Target, the molybdopterin synthase catalytic subunit from a Verrucomicrobiota bacterium: MCRYDVKVTAEALPAFPPAFSPTEGAVVDFFGVVREAENHAKISGLDYEAFAEMAEAELRRVSEQVAAKYPLASVTVYHRTGFVPVGEPSLFTRVTAAHRDEAFAGCRQLVELLKARVPIWKHPSYLRSPAETGENVATALEAATGNPVTHSGTKP

Starting binder, a 121-residue nanobody: EVQLVESGGGLVQPGGSLRLSCAASGFTFSSPRMGWFRQAPGQEREFVAAINGYSGYTDYSDSAEGRFTISRDNAKNTVYLQMNSLKPEDTGVYFCARIFEGLSGKEYQVWGQGTQVTVSS

This is the structural model for those sequences.
Amino acid sequence: MCRYDVKVTAEALPAFPPAFSPTEGAVVDFFGVVREAENHAKISGLDYEAFAEMAEAELRRVSEQVAAKYPLASVTVYHRTGFVPVGEPSLFTRVTAAHRDEAFAGCRQLVELLKARVPIWKHPSYLRSPAETGENVATALEAATGNPVTHSGTKP
Amino acid sequence: EVQLVESGGGLVQPGGSLRLSCAASGFTFSSPRMGWFRQAPGQEREFVAAINGYSGYTDYSDSAEGRFTISRDNAKNTVYLQMNSLKPEDTGVYFCARIFEGLSGKEYQVWGQGTQVTVSS
Repeated sequence: MCRYDVKVTAEALPAFPPAFSPTEGAVVDFFGVVREAENHAKISGLDYEAFAEMAEAELRRVSEQVAAKYPLASVTVYHRTGFVPVGEPSLFTRVTAAHRDEAFAGCRQLVELLKARVPIWKHPSYLRSPAETGENVATALEAATGNPVTHSGTKP
Repeated sequence: EVQLVESGGGLVQPGGSLRLSCAASGFTFSSPRMGWFRQAPGQEREFVAAINGYSGYTDYSDSAEGRFTISRDNAKNTVYLQMNSLKPEDTGVYFCARIFEGLSGKEYQVWGQGTQVTVSS
């Protein structure tokens, strides 16, 4: 019976120290970290928007679906909401299992499904000029973000 | 259900100003990215401006930069577009939007019904 620790939180993610069990031969951790660029332009961070109760419920359902497919011992998954600066993690997952094949496969599937199904929305905050100091970086940023004209309303 | 209702459009002379409003309901207004798009007759809908909920980051099209200002009032569940130095090429229907981008990167919008802006001498 798989153990779950699932949270959608506005708080910074806690430390996740290793906790090992003699029946769980594999532990796989995944961190989703806010990178310095989005859509070919530098950012200061991402807004993560969610209706927290709904997002947490769907994240739990995704976790249970993965654990029904793979014999996992535990799933820990935390996703942050609010503004998350570059270099900070917004997502942590820990999947444990008796053996490595199901732990890797479970972790991979968990991340794929949560990104496809969990109603958490992300919005970049682009850096202005070089990035804050002002050359023609604002023009390059607009070009890199794909703003807009006829192609914009679908992709910014 | 998400509802977005635009107002404040009208007829204005070149060089004039208008302030558009978008009243929002059916969702927690303070967190979403909100925006304005416009559509001239025979043209595709184009991005004008957007504002993020948490960071407050604002983004403008080339044509809007320096002339238009997007803002939000979370207490009134309203997003605004202040349009100054209006030109005939700004004529069109202006749509308020809630902008979604999923964790996989796919984006879509939910639109209001639009408000007509006509800039004519």

The site centres on two target strand segments, D47 to E49 and I120 to Y126. In the starting design, CDR1 lies by target E49 and H123, CDR2 spans D47 and S125, and CDR3 runs along I120 to K122. Numbering is sequential along each chain and follows no antibody scheme.

Nothing here is assayed: all structures and effects on binding are model predictions. Each round mutates the reference, meaning the best design so far. Mutations come in groups, so explanations are inferences.

Round 1 makes F100R and Q109Y in CDR3. F100 rests on target W121, while Q109 has no stable partner. The short version: likely better binding. R100 keeps W121 and replaces binder R98 in a salt bridge to target E49, and Y109 reaches target P148. Arginine plausibly suits this spot because its long chain can lie on the tryptophan while its tip meets the acid. Both mutations enter the reference.

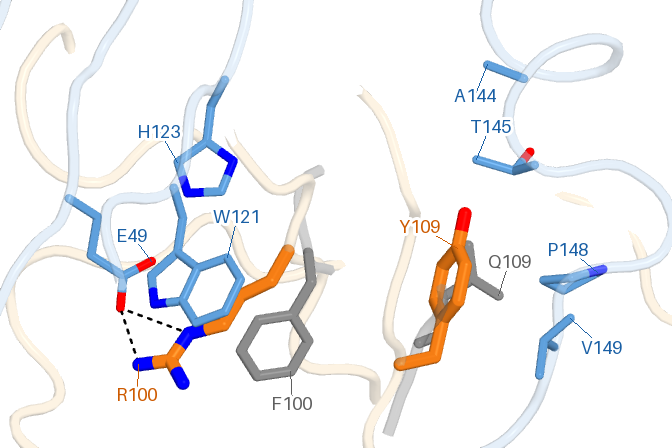
Q109Y and F100R near target E49, W121 and P148, with old side chains gray, new ones orange and target residues blue. Each close-up shows one of several predicted models, with close polar atoms joined by dashes; a bond that most other predictions lack is treated as absent in the text.

Round 2 makes S31T, Y57R and L103S. S31 touches target E49, Y57 covers target S125 and Y126, and L103 sits among target Y48, H79, K115 and I120. Logged against the reference, the prediction is far worse. The model cannot place this variant reliably, so its contacts are unknown. Putting a small polar serine in leucine's largely nonpolar niche is one plausible cost.

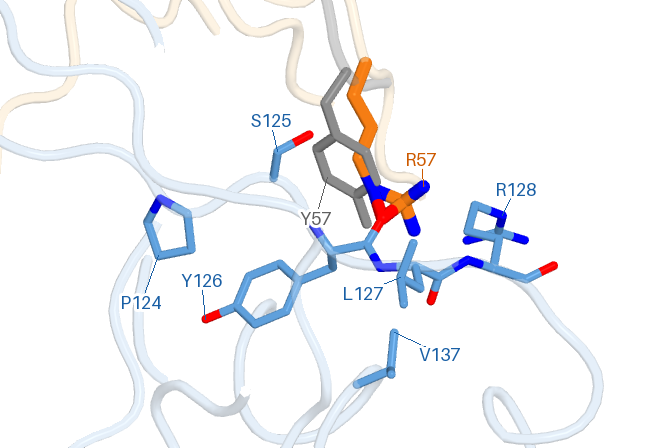
Y57R beside target S125, Y126 and R128.

Round 3 makes P32R and Y54K. P32 touches target E49; Y54 lies across target D47, Y48, E49 and G82, with a backbone hydrogen bond to D47. Against the reference, the pair is predicted to give a much poorer binder. R32 and K54 form salt bridges to E49 and D47 respectively, but the pose moves and binder positions 54 and 55 lose their backbone bonds to D47. Charge pairing apparently cannot replace that close fit.

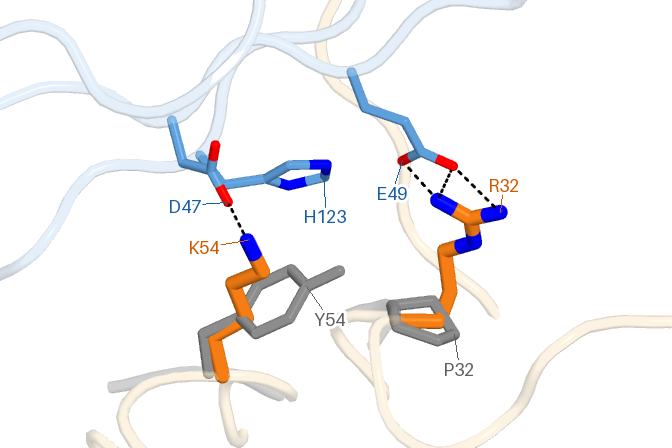
Y54K and P32R beside target D47 and E49.

Round 4 makes N52H, S55H and Y57L in CDR2. N52 hydrogen-bonds to target P124 and S125, S55 bonds to target D47 and S125 and touches F83, and Y57 covers target S125 and Y126. In short, predicted binding is worse. H52 and H55 merely lean on Y126 and S125, while L57 meets target Y126 and R128. The lost hydrogen bonds probably matter.

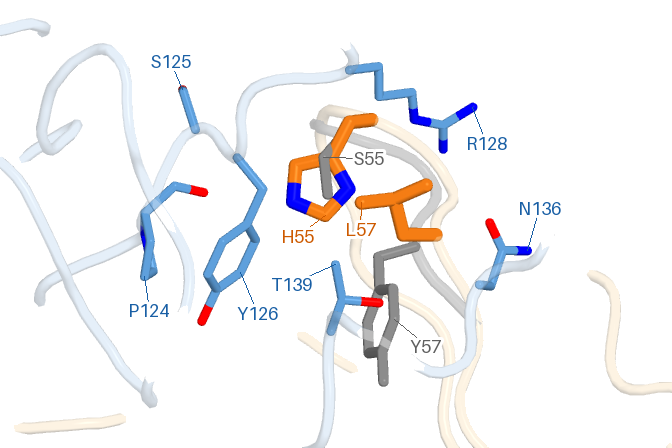
S55H and Y57L near target S125, Y126 and R128.

Round 5 makes Y57N and Y109E, replacing the rings that lie on target S125 and Y126 and on P148. The computed comparison with the reference reads worse. N57 hydrogen-bonds to S125 but leaves Y126, and E109 only grazes target H151. The new bond seems not to repay the lost aromatic surface.

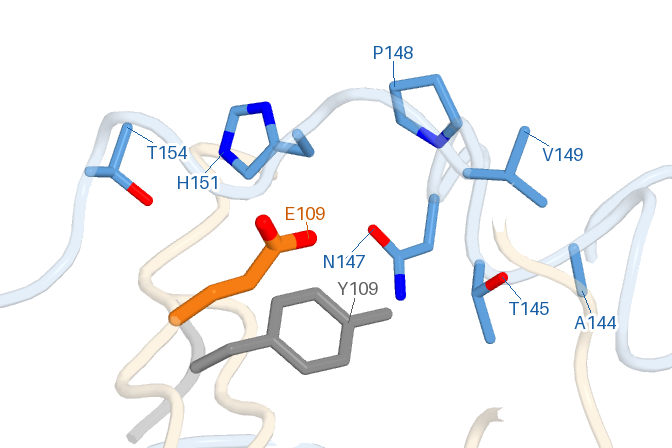
Y109E near target P148 and H151.

Round 6 makes S55T, S104F and Y108G. S55 bonds to target D47 and S125, S104 shares a backbone hydrogen bond with target K115, and Y108 rests on target W121. Relative to the reference, a far poorer binder is expected. No dependable pose emerges, so contacts cannot explain it. Crowding at the two serine positions and removal of the ring are both candidates.

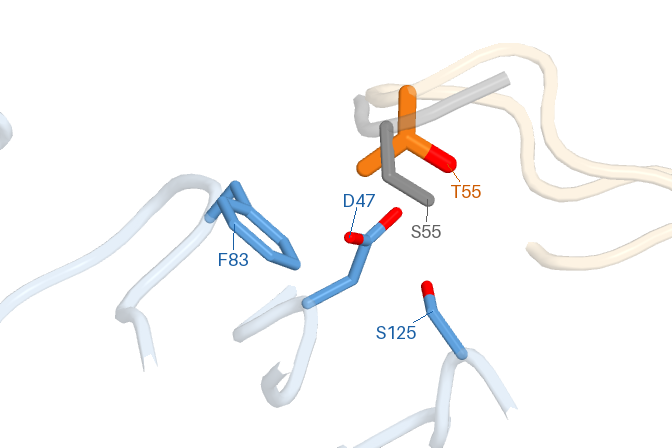
S55T with target D47, F83 and S125.

Round 7 makes P32E, S55D and I99T. P32 touches target E49, S55 bonds to target D47 and S125, and I99 brushes target H123. In brief: likely much worse binding. E32 sits near the like-charged E49, D55 loses the serine's bonds, and T99 has no lasting contact. Repulsion from the target's acidic strand is a reasonable reading.

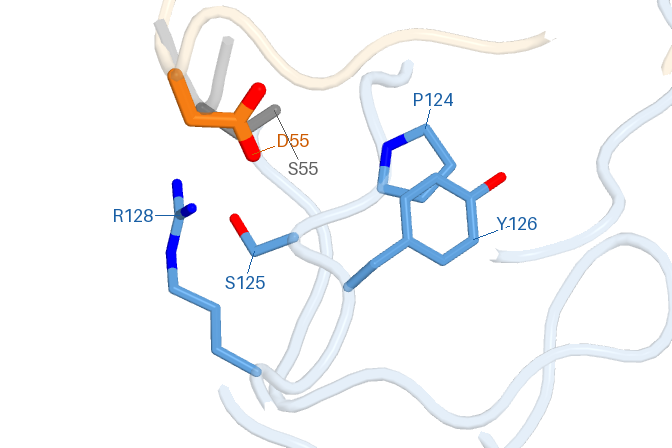
S55D near target P124, S125 and Y126.

Round 8 makes S55H, L103V and V110I. S55 links target D47 and S125, L103 nestles among target Y48, H79, K115 and I120, and V110 has no regular partner. The prediction goes down as far worse than the reference. H55 loses the side-chain bond to D47. V103 gains a backbone bond to I120 but misses H79, and binder S104 lets go of K115. Valine may be too short here, though histidine could share the blame.

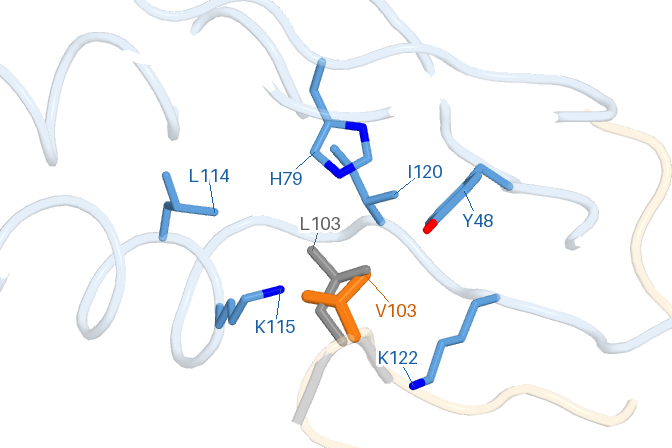
L103V among target Y48, H79, K115 and I120.

Round 9 makes T58S, Y109W and V110L. The T58 backbone bonds to target R128, Y109 rests on target P148, and V110 makes no stable contact. Against the reference, the set is predicted to make a better binder. W109 only skims target H151 and S152, and S58 and L110 engage nothing consistently, so their contacts do not explain the gain. It may come from a shifted pose that brings binder F29 onto target F51 and binder S30 onto target E49. This becomes the reference.

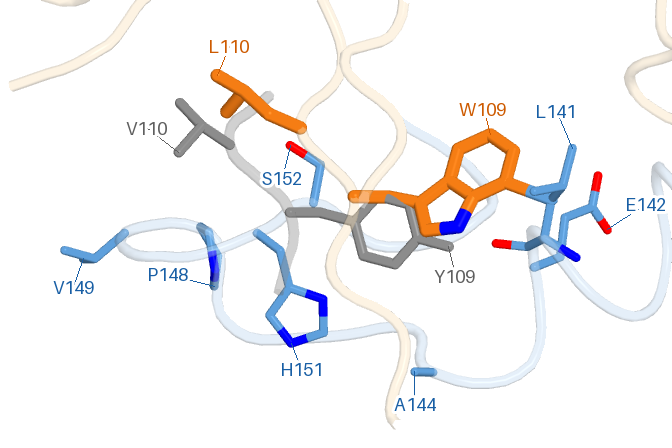
Y109W and V110L near target P148, H151 and S152.

Round 10 makes G102K and L103V in CDR3. G102 lightly touches target I120 to K122, and L103 contacts target Y48, H79, K115 and I120. The short version: much worse predicted binding. K102 leans on target W121, V103 loses Y48 and H79, and binder E101 loses its salt bridge to K122. Valine again seems to underfill the niche, and lysine may displace the loop.

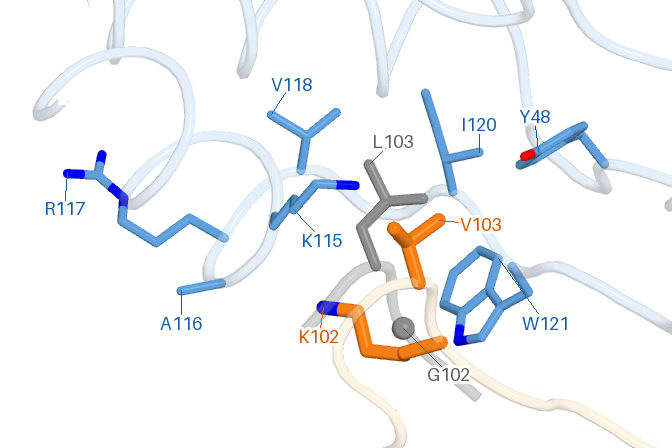
L103V and G102K near target Y48, K115, I120 and W121.

Round 11 makes N52L, E101S and W109I. N52 bonds to target P124 and S125, E101 holds target K122 by backbone bond and salt bridge, and W109 skims target H151 and S152. The modelled result versus the reference is far worse. The binder adopts a different pose, with L52 and I109 disengaged and S101 keeping the backbone bond without the bridge. Leucine's inability to make asparagine's hydrogen bonds is a likely contributor.

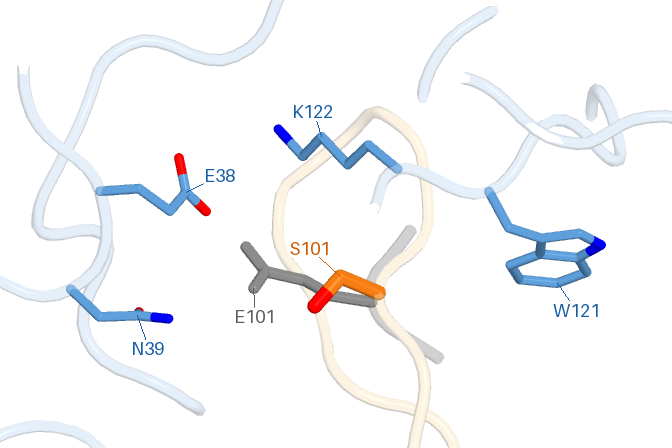
E101S beside target E38 and K122.

Round 12 makes P32A, E101I and W109Q. P32 touches target E49, E101 pairs with target K122 close to the like-charged E38, and W109 skims target H151 and S152. Binding is predicted to stay about the same, and the reference stands. I101 keeps the backbone bond to K122 and meets target H123, while A32 and Q109 make only glancing contacts. The salt bridge looks dispensable here, perhaps because repulsion from E38 disappears with it.

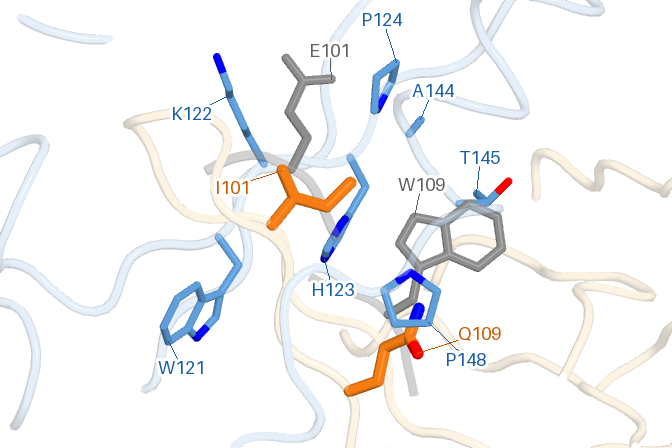
E101I and W109Q near target K122, H123 and P148.

Round 13 makes S55K, I99H and Y108M. S55 bonds to target D47 and S125, I99 brushes target H123, and Y108 rests on target W121. In short: likely far worse binding. The binder settles differently, with K55 on target L127, H99 still marginal and M108 away from W121. Lysine is probably too long for the serine's place, despite the acid nearby.

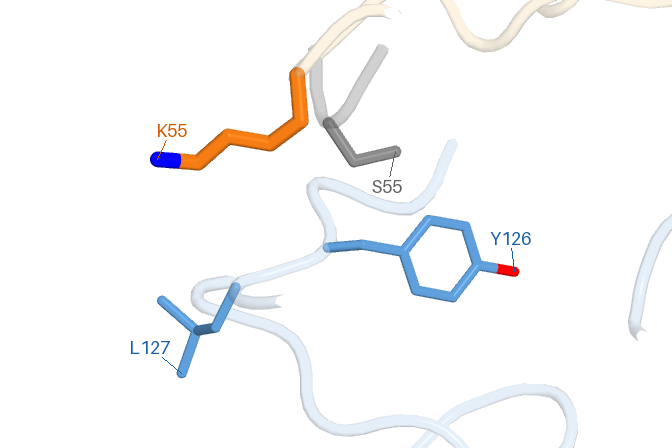
S55K beside target Y126 and L127.

Round 14 makes F29Q, E101V and G102E. F29 lies on target F51, E101 pairs with target K122, and G102 grazes target I120 to K122. Logged against the reference, predicted binding is far worse. Q29 keeps F51, V101 keeps the backbone bond, and E102 makes only faint contacts, while binder G53 and Y54 lose their bonds to target D47. Since round 12 tolerates isoleucine at 101, suspicion falls more on replacing the glycine, though nothing isolates it.

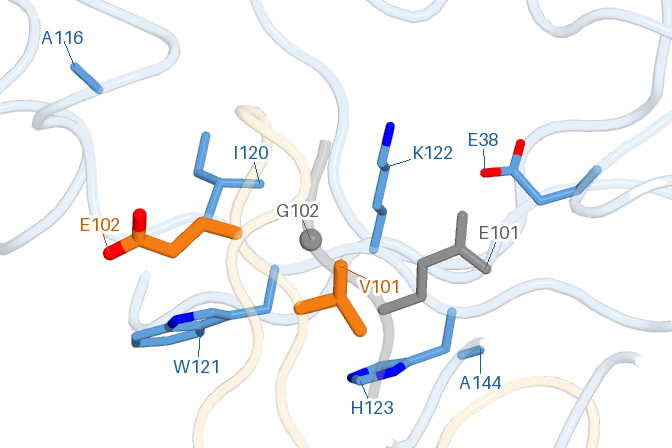
E101V and G102E near target E38, W121 and K122.

Round 15 makes R100V, Y108S and W109K. R100 bridges to target E49 and, like Y108, lies on target W121; W109 skims target H151 and S152. Against the reference, these are predicted to leave a much poorer binder. V100 still touches W121 but cannot form the bridge, and S108 and K109 find no stable partner. Thinner coverage of W121 probably contributes.

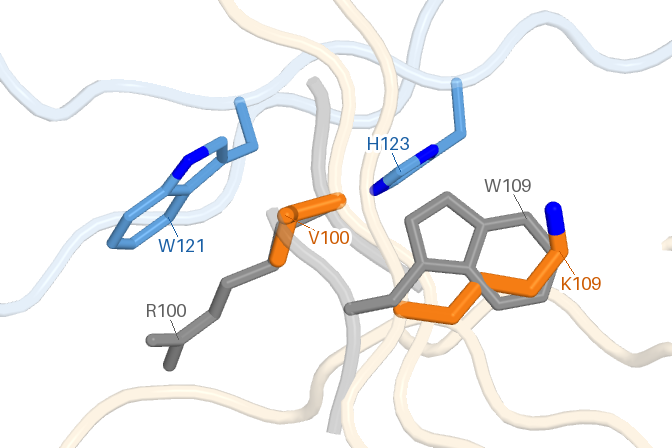
W109K and R100V with target W121 and H123.

Round 16 makes Y54M, S55N and Y57F. Y54 covers target D47, E49 and G82, S55 bonds to target D47 and S125, and Y57 lies on target S125 and Y126. In brief, the model expects worse binding. M54 preserves the tyrosine's contacts, N55 loses the side-chain hydrogen bonds, and F57 trades Y126 for target F83. The missing serine hydroxyl is a plausible cause.

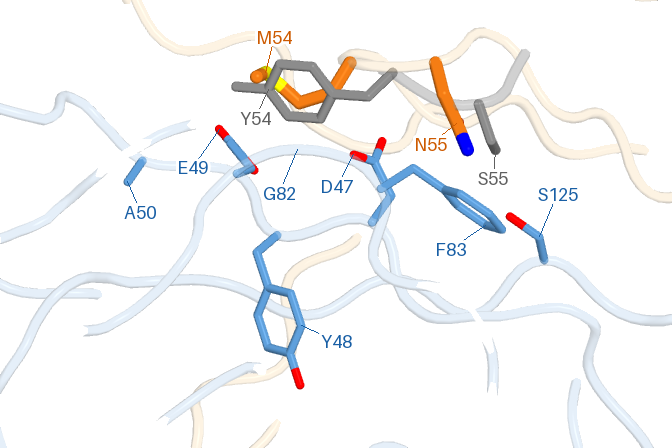
Y54M and S55N near target D47, E49, F83 and S125.

Round 17 makes P32A, S58T and W109Y. P32 touches target E49, S58 has no lasting partner, and W109 skims target H151 and S152. The computed comparison with the reference reads better. Y109 hydrogen-bonds to the backbone of target K155 and rests on P156. A32 just grazes E49, T58 stays free, and binder R98 regains its bridge to E49 as F29 and S30 lose contacts. The hold on the target's tail and the restored bridge may both help. All three mutations are kept.

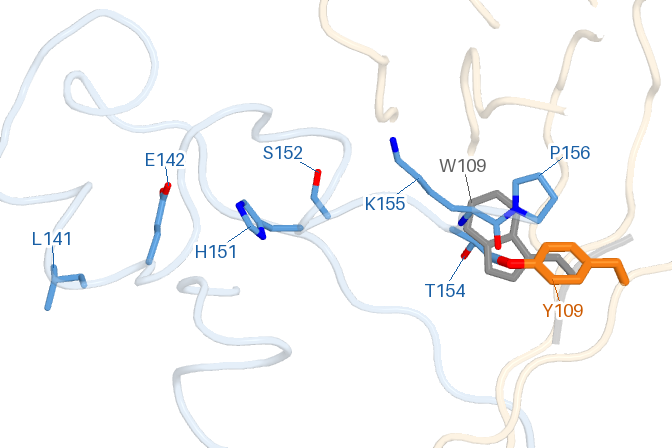
W109Y near target H151, K155 and P156.

Round 18 makes N52P, Y54R and Y109L. N52 bonds to the backbone of target P124, Y54 spans target D47 to E49 and G82, and Y109 holds target K155 and P156. Against the reference, a far poorer binder is predicted. In a different pose, P52 is disengaged, R54 bridges to D47, and L109 moves to target P148 and V149. As in round 3, a positive charge seems no substitute for the ring, and proline cannot donate a hydrogen bond.

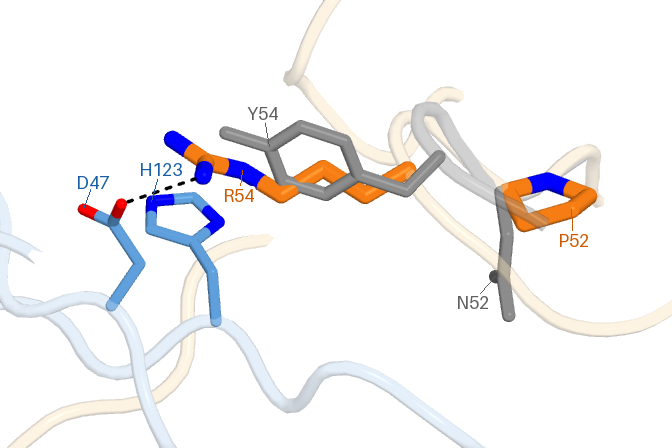
Y54R and N52P with target D47 and H123.

The best design overall comes from round 17. It differs from the start by P32A, F100R, Q109Y and V110L, has a confidently modelled interface and is predicted to bind far better: EVQLVESGGGLVQPGGSLRLSCAASGFTFSSARMGWFRQAPGQEREFVAAINGYSGYTDYSDSAEGRFTISRDNAKNTVYLQMNSLKPEDTGVYFCARIREGLSGKEYYLWGQGTQVTVSS

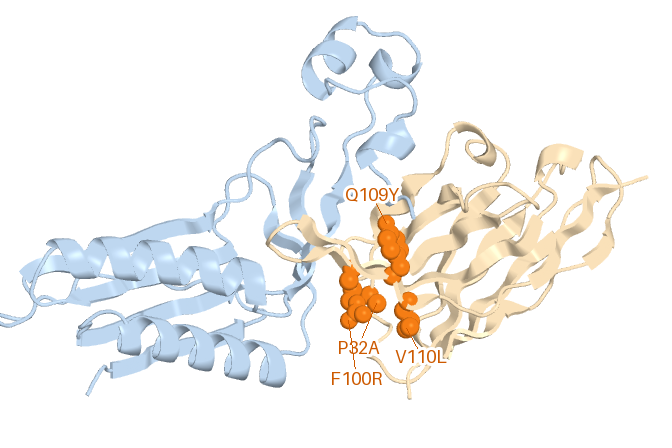
The whole final complex, with the target pale blue, the binder pale orange and side chains that differ from the start as orange spheres.

The predictions favor a compact, polar CDR2 against target D47, P124 and S125, with binder N52 and S55 supplying hydrogen bonds and Y54 and Y57 supplying broad rings. In CDR3 they favor glycine at 102, a full-length leucine at 103 against target Y48, K115 and I120, and R100 and Y108 on target W121. An arginine at binder 98 or 100 can answer target E49.

Binder position 101 appears more flexible, keeping its backbone bond to target K122 with several side chains. Tyrosine suits position 109, although its partners in the target's tail vary with the pose. The predictions disfavor larger residues at 55, positive charge at 54, charged residues at 32 or 102, a shorter side chain at 103 and loss of the ring at 108. All these preferences rest on grouped mutations, and the most consistent recur at 52, 55, 57, 103 and 108.